Designing an antibody Fv against a PadR family transcriptional regulator

The target is a PadR family transcriptional regulator from Pseudonocardiaceae, possibly one domain of it: MEISQLLKGVLDLAVLAVLREQDGYGYDVLRRLRQAGLDEVGDASVYGTLRRLYKAGLLTSYVVPSEEGPHRKYYSMNELGRQRLAEAGRTWHSFAKTMDDLLGEAA

The starting VH and VL, each numbered sequentially along its chain: VH: EVQLVESGGGLVQPGGSLRLSCAASGFTFSFNEIHWVRQAPGKGLEWVASIEVATGFSYYADSVKGRFTISADTSKNTAYLQMNSLRAEDTAVYYCARELGGDEVPDGFEYWGQGTLVTVSS VL: DIQMTQSPSSLSASVGDRVTITCRASQSNINNLAWYQQKPGKAPKLLIYSASILDSGVPSRFSGSRSGTDFTLTISSLQPEDFATYYCQQLGSGDETFGEGTKVEIK

Backbone model:
């Protein structure tokens, strides 16, 4: 099974986890996901996820002006987003433990 | 150069259907949102629907939910608005507009088509 | 859903006048607001995004500001080409709502 198939169910959680550490623009979030080992994640998936989370009221955005390059749109996780991450993180840990038990830990 | 061209407007009877097209050029279609905004004669602007082109996720105003469907075909750089169960109050000029995706600004509709008229009348 | 109450619905002004148009949001969670200019028979033109940032090529006589749920478009010295209808638009979570418009007419 490829990591991209596993990622389909959890990309929202991964993006929120990245933003918990620091606000970011879309390419920055993509870069941080890839640095964490999610090399197969694509630009469109990350930008679409950020937009969906924003429309769901879990993120805010702001523009950082720049005199030397393009202005960039940053995303910030708000309190509802932090609550969603905590809840989804608990769900993930429970699921991961179940799968580890089923697969025979340290196989 | 960025261009958006609407087509498919016309006269239709109440309860009828019509499909609008928004042909895009001059930009990478897949990283954008395409929006439909309508304006009834002598009235203000009303947002109708949008689509995130890369993912296919779509959003609708309450006034059109269940009747209108937005879609996109990246191979043709074209978005569509399928309008079913049309009513007289759907009579308007329909514009398509682009909202930039990704990290880019502005956060608004910088590019608009010139509009296509839809008239719903007996 | 978020309502945008725009005022006034119309105003008459002379070249050189300072013109102020307001939009009030029904909810306080609006982070992104745009202002558009529309002339008869034409598509709207973006003037301001993120409440206060001028779009490229927009004259500096246009400005936008925010105080709580109140958003203001100001034209510091009205020019002949500024006679038009102006709309605000909230670009927030959920829907994308326009104000009702303000027609600026020559006195």
């Amino acid at each position: 099974m490829e990591i991209s198939q596993l990622l389909k169910g959890v990309l929202d959680l991964a993006v929120l986890a990245v933003l918990r550490e620091q606000d970011g623009y879309g390419y920055d979030v993509l870069r941080r996901l890839r640095q964490a080992g999610l090399d197969e994640v694509g630009d469109a998936s990350v930008y679409g996820t950020l937009r969906r989370l924003y429309k769901a009221g879990l993120l805010t955005s702001y523009v950082v002006p720049s005199e030397e390059g393009p202005h960039r749109k940053y995303y910030s996780m708000n309190e509802l987003g932090r609550q969603r991450l905590a809840e989804a993180g608990r769900t993930w840990h429970s699921f991961a433990k179940t799968m580890d038990d089923l697969l025979g830990e340290a196989a | 150069e960025v261009q958006l061209v609407e087509s498919g407007g016309g006269l239709v009877q109440p309860g009828g259907s019509l499909r609008l097209s928004c042909a895009a050029s001059g930009f990478t279609f897949s990283f954008n949102e395409i929006h439909w905004v309508r304006q009834a004669p002598g009235k203000g602007l009303e947002w109708v629907a949008s689509i995130e082109v890369a993912t296919g996720f779509s959003y609708y105003a309450d006034s059109v939910k269940g009747r209108f469907t937005i879609s996109a075909d990246t191979s043709k750089n074209t978005a569509y608005l399928q309008m079913n169960s049309l009513r007289a109050e759907d009579t308007a000029v329909y514009y398509c507009a682009r909202e930039l995706g990704g990290d880019e600004v502005p956060d608004g509709f910088e590019y608009w088509g010139q509009g296509t008229l839809v008239t719903v009348s007996s | 859903d978020i309502q945008m109450t725009q005022s006034p619905s119309s105003l008459s002004a002379s070249v050189g006048d300072r013109v102020t148009i307001t939009c009030r949001a029904s909810q306080s969670n609006i982070n992104n607001l745009a202002w558009y200019q529309q002339k008869p028979g034409k598509a709207p033109k973006l003037l301001i995004y993120s409440a206060s940032i001028l779009d490229s090529g927009v004259p500096s006589r246009f400005s936008g500001s925010r105080s709580g749920t109140d958003f203001t478009l100001t034209i510091s010295s009205l020019q002949p080409e500024d006679f038009a209808t102006y709309y605000c638009q909230q670009l927030g979570s959920g829907d994308e709502t326009f104000g009702e418009g303000t027609k600026v007419e020559i006195k």

All structures and binding effects described here are computed, not measured.

1. The first mutant is VH P106D/VL L91Y, in CDR-H3 and CDR-L3. The starting Fv, our initial working design, cannot be placed reliably on the target, so the contacts of its residues are unknown. The calculation disfavors the pair. The mutant has no dependable placement either, which leaves the result unexplained.

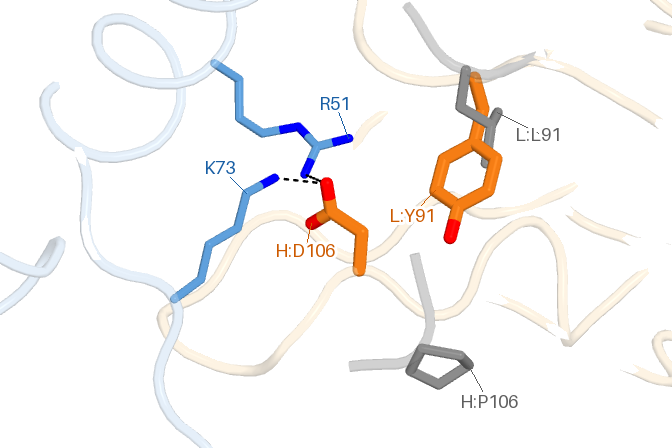
VH P106D/VL L91Y near target Arg51 and Lys73, with the old binder overlaid on the new pose, old side chains gray, new ones orange and target residues blue. These views use one predicted model apiece and draw its polar contacts as dashes; the text goes by what most predictions agree on, which may be fewer bonds.

2. VH N32Y/P106D pairs the same aspartate with a tyrosine in CDR-H1. The predicted effect is negative, and the binding mode remains uncertain. Losing the proline may loosen CDR-H3 in both mutants, but P106D is not tested alone.

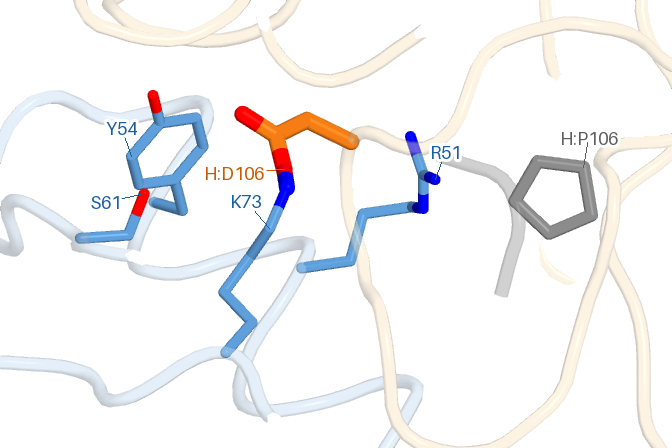
VH P106D near target Arg51, Tyr54, Ser61 and Lys73, with the old binder overlaid on the new pose.

3. VH F31L/E99F/V105P trims an aromatic residue in CDR-H1 and gives CDR-H3 a phenylalanine and a proline. By the score it is about level with the working design, and it is not kept. A defined complex does emerge: VH Leu31 rests against target Ala44, VH Phe99 against target Arg51, and VH Pro105 against target Val63 and His71. Plausible contacts alone do not guarantee a predicted gain.

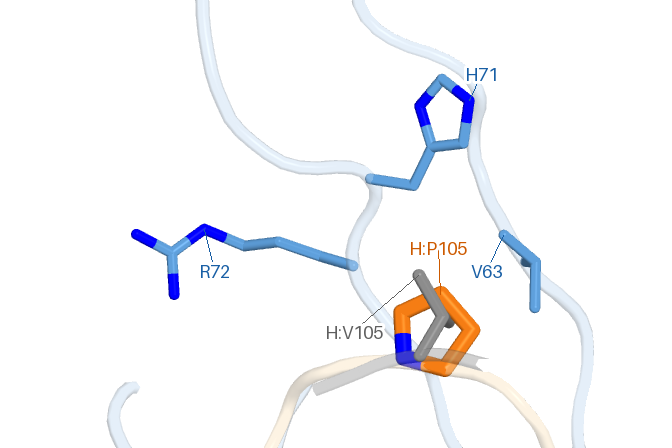
VH V105P with target Val63, His71 and Arg72.

4. VH E33D/VL E96T shortens an acidic side chain in CDR-H1 and removes one from CDR-L3. The mutant is inferior by the score. It has no trustworthy pose, so poorer reach toward the target's basic residues is only a possible reason.

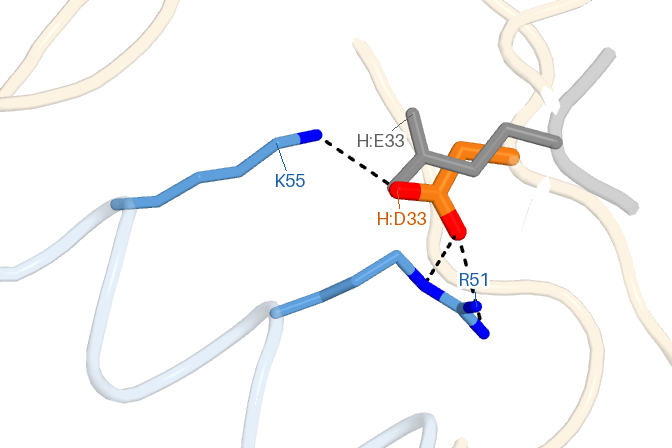
VH E33D with target Arg51 and Lys55.

5. VH F57Y/G102K/VL S93D adds a hydroxyl to CDR-H2, a positive charge to CDR-H3 and a negative charge to CDR-L3. The combination is predicted to destabilize the complex. Its orientation is too uncertain for contacts to show why.

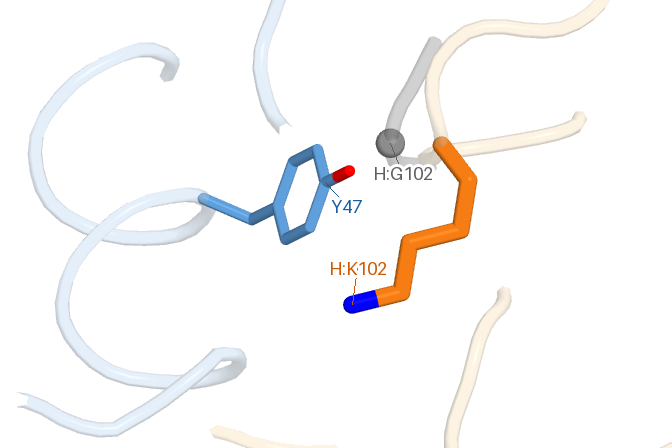
VH G102K beside target Tyr47.

6. VH F31L/T55D/E99F revisits two substitutions from mutant 3, now with an aspartate in CDR-H2. It is favored by the calculation and becomes the working design. VH Leu31 and Phe99 again meet target Ala44 and Arg51, respectively, while VH Asp55 forms a salt bridge with target Arg52. That charge pair may explain the advantage over mutant 3, although this mutant also retains VH Val105.

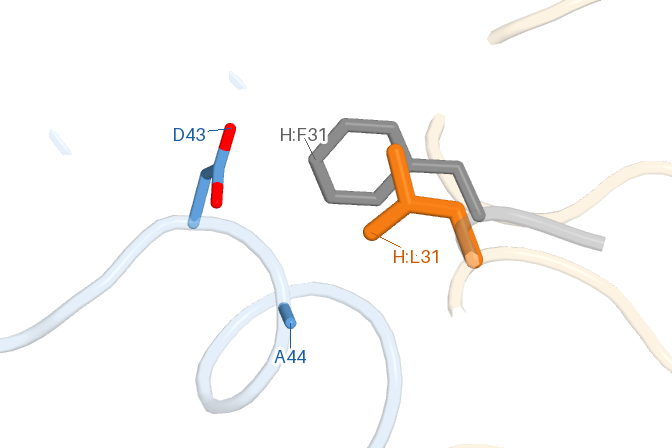
VH F31L with target Asp43 and Ala44.

7. In VH D107M/VL G92L, the outgoing aspartate lies against target Lys73 and pairs with its charge, while the glycine grazes target Tyr54. The predicted effect is strongly negative. The complex loses its defined arrangement, perhaps because methionine cannot replace the salt bridge or because leucine crowds CDR-L3.

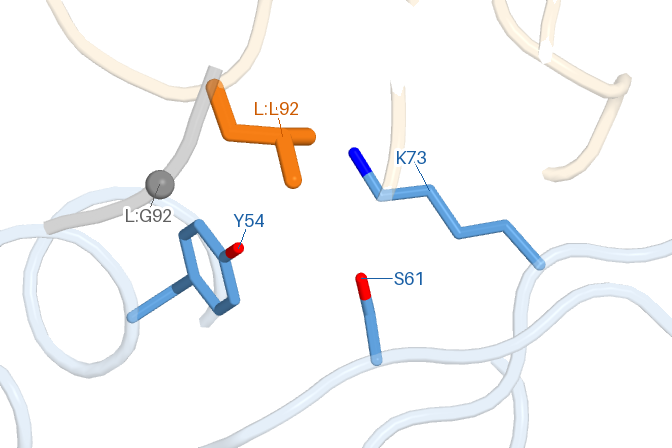
VL G92L with target Tyr54, Ser61 and Lys73.

8. VH E52D/G101L alters a CDR-H2 glutamate that brushes target Gly48, Arg51, Arg52 and Lys55, and a CDR-H3 glycine with no lasting contact. The pair is predicted to stabilize the complex greatly, and both substitutions are carried forward. VH Leu101 now packs against target Arg51, VH Asp52 only skims target Gly48, and VH Asp103 loses its packing on target Gly26. Leucine probably helps by covering the arginine's hydrocarbon stem, though the shorter acid may also relieve crowding.

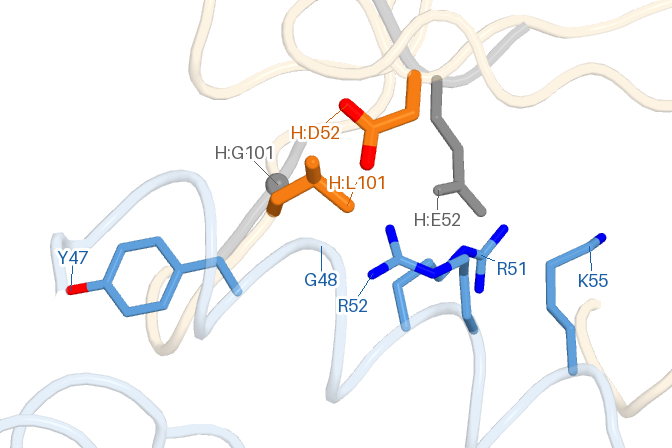
VH E52D/G101L with target Tyr47, Gly48, Arg51, Arg52 and Lys55.

9. VH E33D/D103W changes two acids. VH Glu33 lies along target Arg51 in a salt bridge; VH Asp103 contacts target Tyr25, pairs with target Arg72 and shares a backbone hydrogen bond with target Lys73. The calculation strongly disfavors the mutant and finds no reliable pose. Aspartate may fall short of Arg51, consistent with mutant 4, and tryptophan may be too bulky for its site.

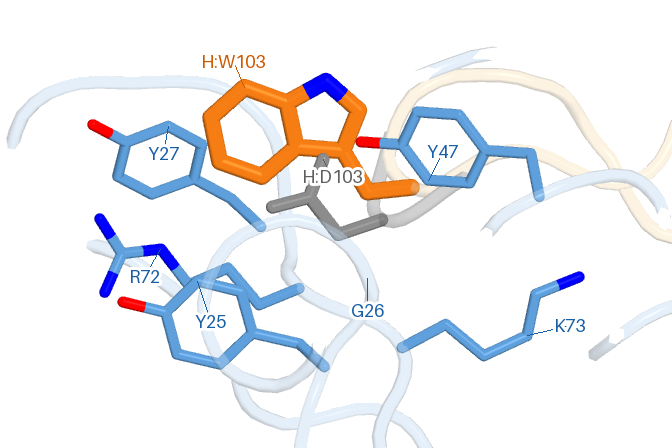
VH D103W with target Tyr25, Gly26, Tyr27, Tyr47, Arg72 and Lys73.

10. VH F57V/Y59R/D107V replaces the packing partners of target Arg52, Lys55 and Lys73, respectively. It is far inferior by the score, and its placement is unresolved. Removing two rings and a salt bridge while adding positive charge probably suits this basic surface poorly.

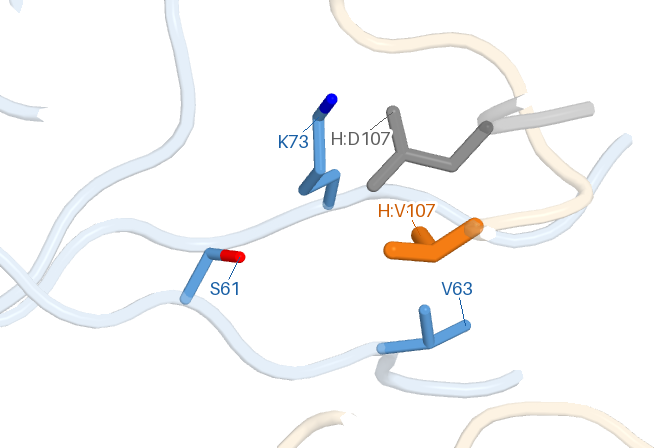
VH D107V with target Ser61, Val63 and Lys73.

11. Next comes VH G102P/D107E/VL Y49R. VH Gly102 lightly touches target Tyr47, Lys73 and Tyr75, VH Asp107 pairs with target Lys73, and framework VL Tyr49 grazes target His71. A large destabilization is predicted, with no settled pose. Glutamate preserves the charge, so its extra length, the proline's rigidity or the added arginine could be responsible.

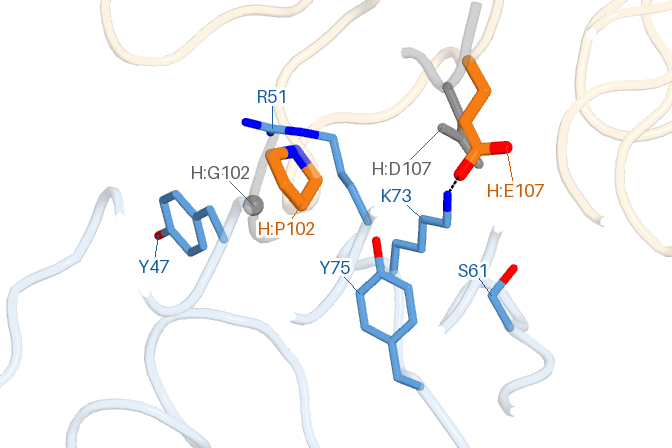
VH G102P/D107E with target Tyr47, Arg51, Ser61, Lys73 and Tyr75.

12. VH N32Y/VL L91Y/G94N enlarges three residues. VH Asn32 has no persistent contact, VL Leu91 brushes target Arg51 and Tyr54, and the VL Gly94 backbone hydrogen-bonds to target Lys55. The mutant is heavily disfavored by the calculation. Neither tyrosine finds firm packing, and VL Asn94 merely grazes the lysine. VH Asp103 trades its bridge to target Arg72 for contacts with target Gly26 and Tyr47, and VL Asn32 gains a hydrogen bond to target Ser61. The added rings may shift the loops without contributing much themselves.

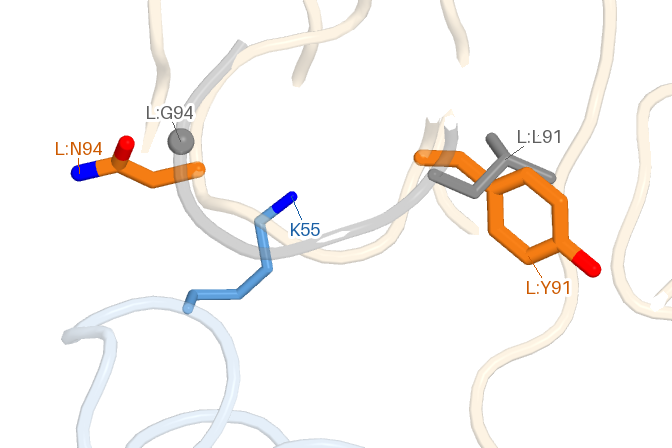
VL L91Y/G94N near target Lys55, with the old binder overlaid on the new pose.

13. VH D55Y/G102P/VL S50R replaces the acid paired with target Arg52, the glycine near target Tyr47 and a CDR-L2 serine that skims target Val63. The predicted effect is sharply negative, and the binding mode becomes unclear. The missing salt bridge and added positive charge are plausible causes, as is the proline.

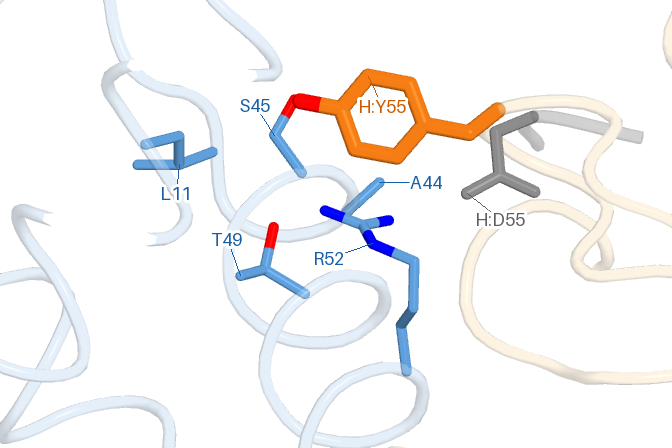
VH D55Y with target Leu11, Ala44, Ser45, Thr49 and Arg52.

14. VH H35W/Y59D/D107T changes a histidine that grazes target Arg51, the tyrosine against target Lys55 and the aspartate paired with target Lys73. By the score it is much inferior. VH Trp35 makes only glancing contacts, VH Asp59 holds none, and VH Thr107 packs against target Val63 and Lys73 without a salt bridge. Apparently an acid near a lysine need not pair with it, and new packing may not repay a lost charge pair.

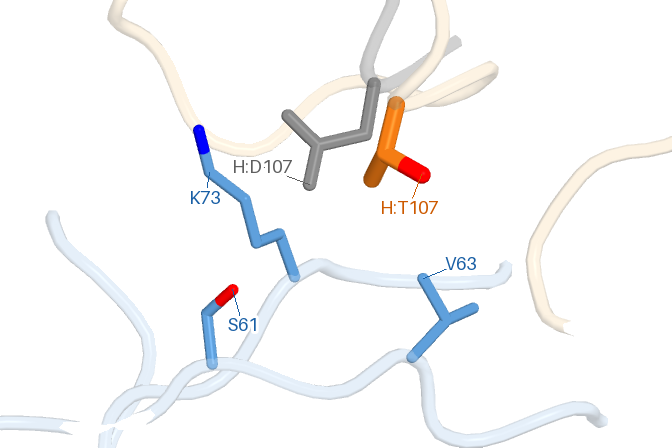
VH D107T with target Ser61, Val63 and Lys73.

15. VH F99H/G102Y/VL N31S alters the ring on target Arg51, the glycine near target Tyr47 and a CDR-L1 asparagine that brushes target Thr60 and Ser61. It is predicted to destabilize the complex substantially. VH His99 hydrogen-bonds to the arginine, VH Tyr102 packs against target Tyr47, and VL Ser31 stays in light contact. VH Asp103 again leaves target Arg72 for Gly26 and Tyr47. Lost nonpolar packing or a reshaped CDR-H3 may outweigh the new contacts.

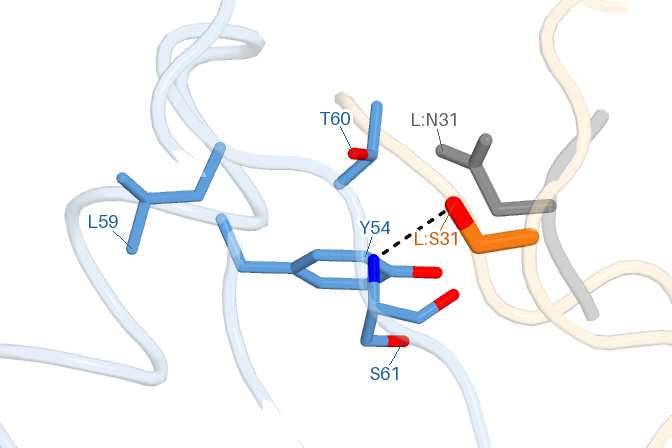
VL N31S with target Tyr54, Leu59, Thr60 and Ser61.

16. VH L101I/G102P changes the leucine on target Arg51 and the neighboring glycine. The calculation disfavors it by a wide margin. Both new residues lie against target Tyr47, VH Ile101 does not take over the packing on Arg51, and VH Asp103 regains target Gly26. Every mutant replacing VH Gly102 is inferior by the score, suggesting that the loop needs glycine's flexibility, although none changes it alone.

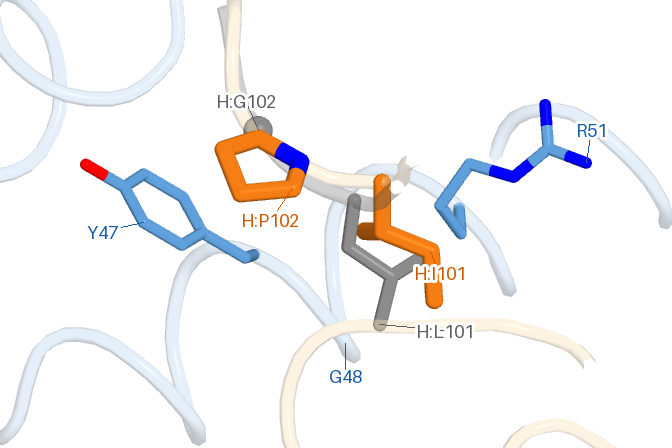
VH L101I/G102P with target Tyr47, Gly48 and Arg51.

17. VH F57Y/VL G94N changes the ring on target Arg52 and the glycine whose backbone bonds to target Lys55. The predicted effect is positive, and both substitutions enter the working design. VH Tyr57 keeps the packing, while VL Asn94 only brushes the lysine, so these contacts do not explain the gain. Each substitution also occurs in a disfavored mutant (5 and 12), a reminder that a group's result does not apply to each member.

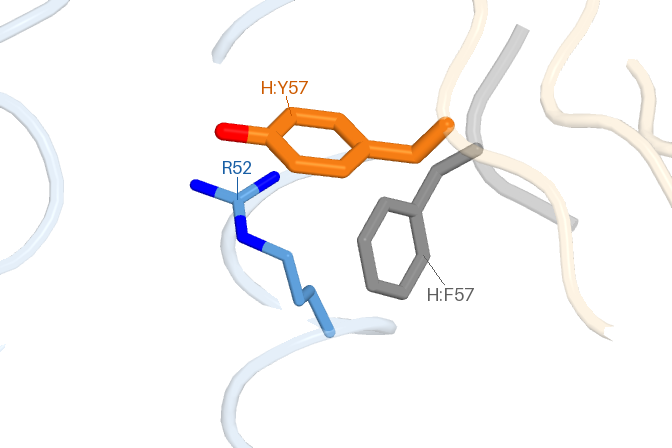
VH F57Y beside target Arg52.

The best design is mutant 17, far superior to the start by the score, carrying VH F31L/E52D/T55D/F57Y/E99F/G101L and VL G94N: VH: EVQLVESGGGLVQPGGSLRLSCAASGFTFSLNEIHWVRQAPGKGLEWVASIDVADGYSYYADSVKGRFTISADTSKNTAYLQMNSLRAEDTAVYYCARFLLGDEVPDGFEYWGQGTLVTVSS VL: DIQMTQSPSSLSASVGDRVTITCRASQSNINNLAWYQQKPGKAPKLLIYSASILDSGVPSRFSGSRSGTDFTLTISSLQPEDFATYYCQQLGSNDETFGEGTKVEIK

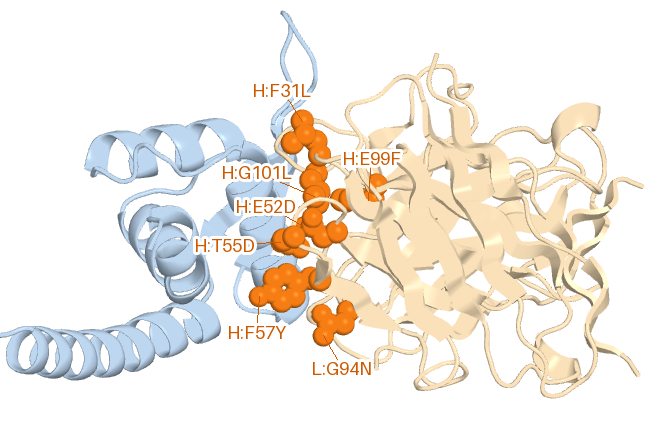
The whole final complex, with the target pale blue, the binder pale orange and side chains that differ from the start as orange spheres.

The modelled interface is only moderately confident, and no substitution is tested alone. Within those limits, the predictions favor surrounding the target's basic helical patch with both acids and packing side chains. VH Glu33 and VL Glu96 pair with target Arg51 and Lys55, and VH Asp55 pairs with target Arg52. Nonpolar VH Phe99 and Leu101 cover target Arg51, aromatic VH Tyr57 and Tyr59 rest on target Arg52 and Lys55, and VH Leu31 fits against target Asp43, Ala44 and Tyr47.

Along the target's strands and loops, the predictions favor short acids and aliphatic packing. VH Asp107 pairs with target Lys73, and VH Asp103 hydrogen-bonds to the backbone of target Tyr27 and Lys73. Its earlier bridge to target Arg72 is not among the final contacts and may be dispensable. VH Val105 and VL Ile53 cover target Val63. The calculation disfavors combinations that remove or resize these interface acids, replace VH Gly102, strip the rings from VH 57 and 59, or add positive charge.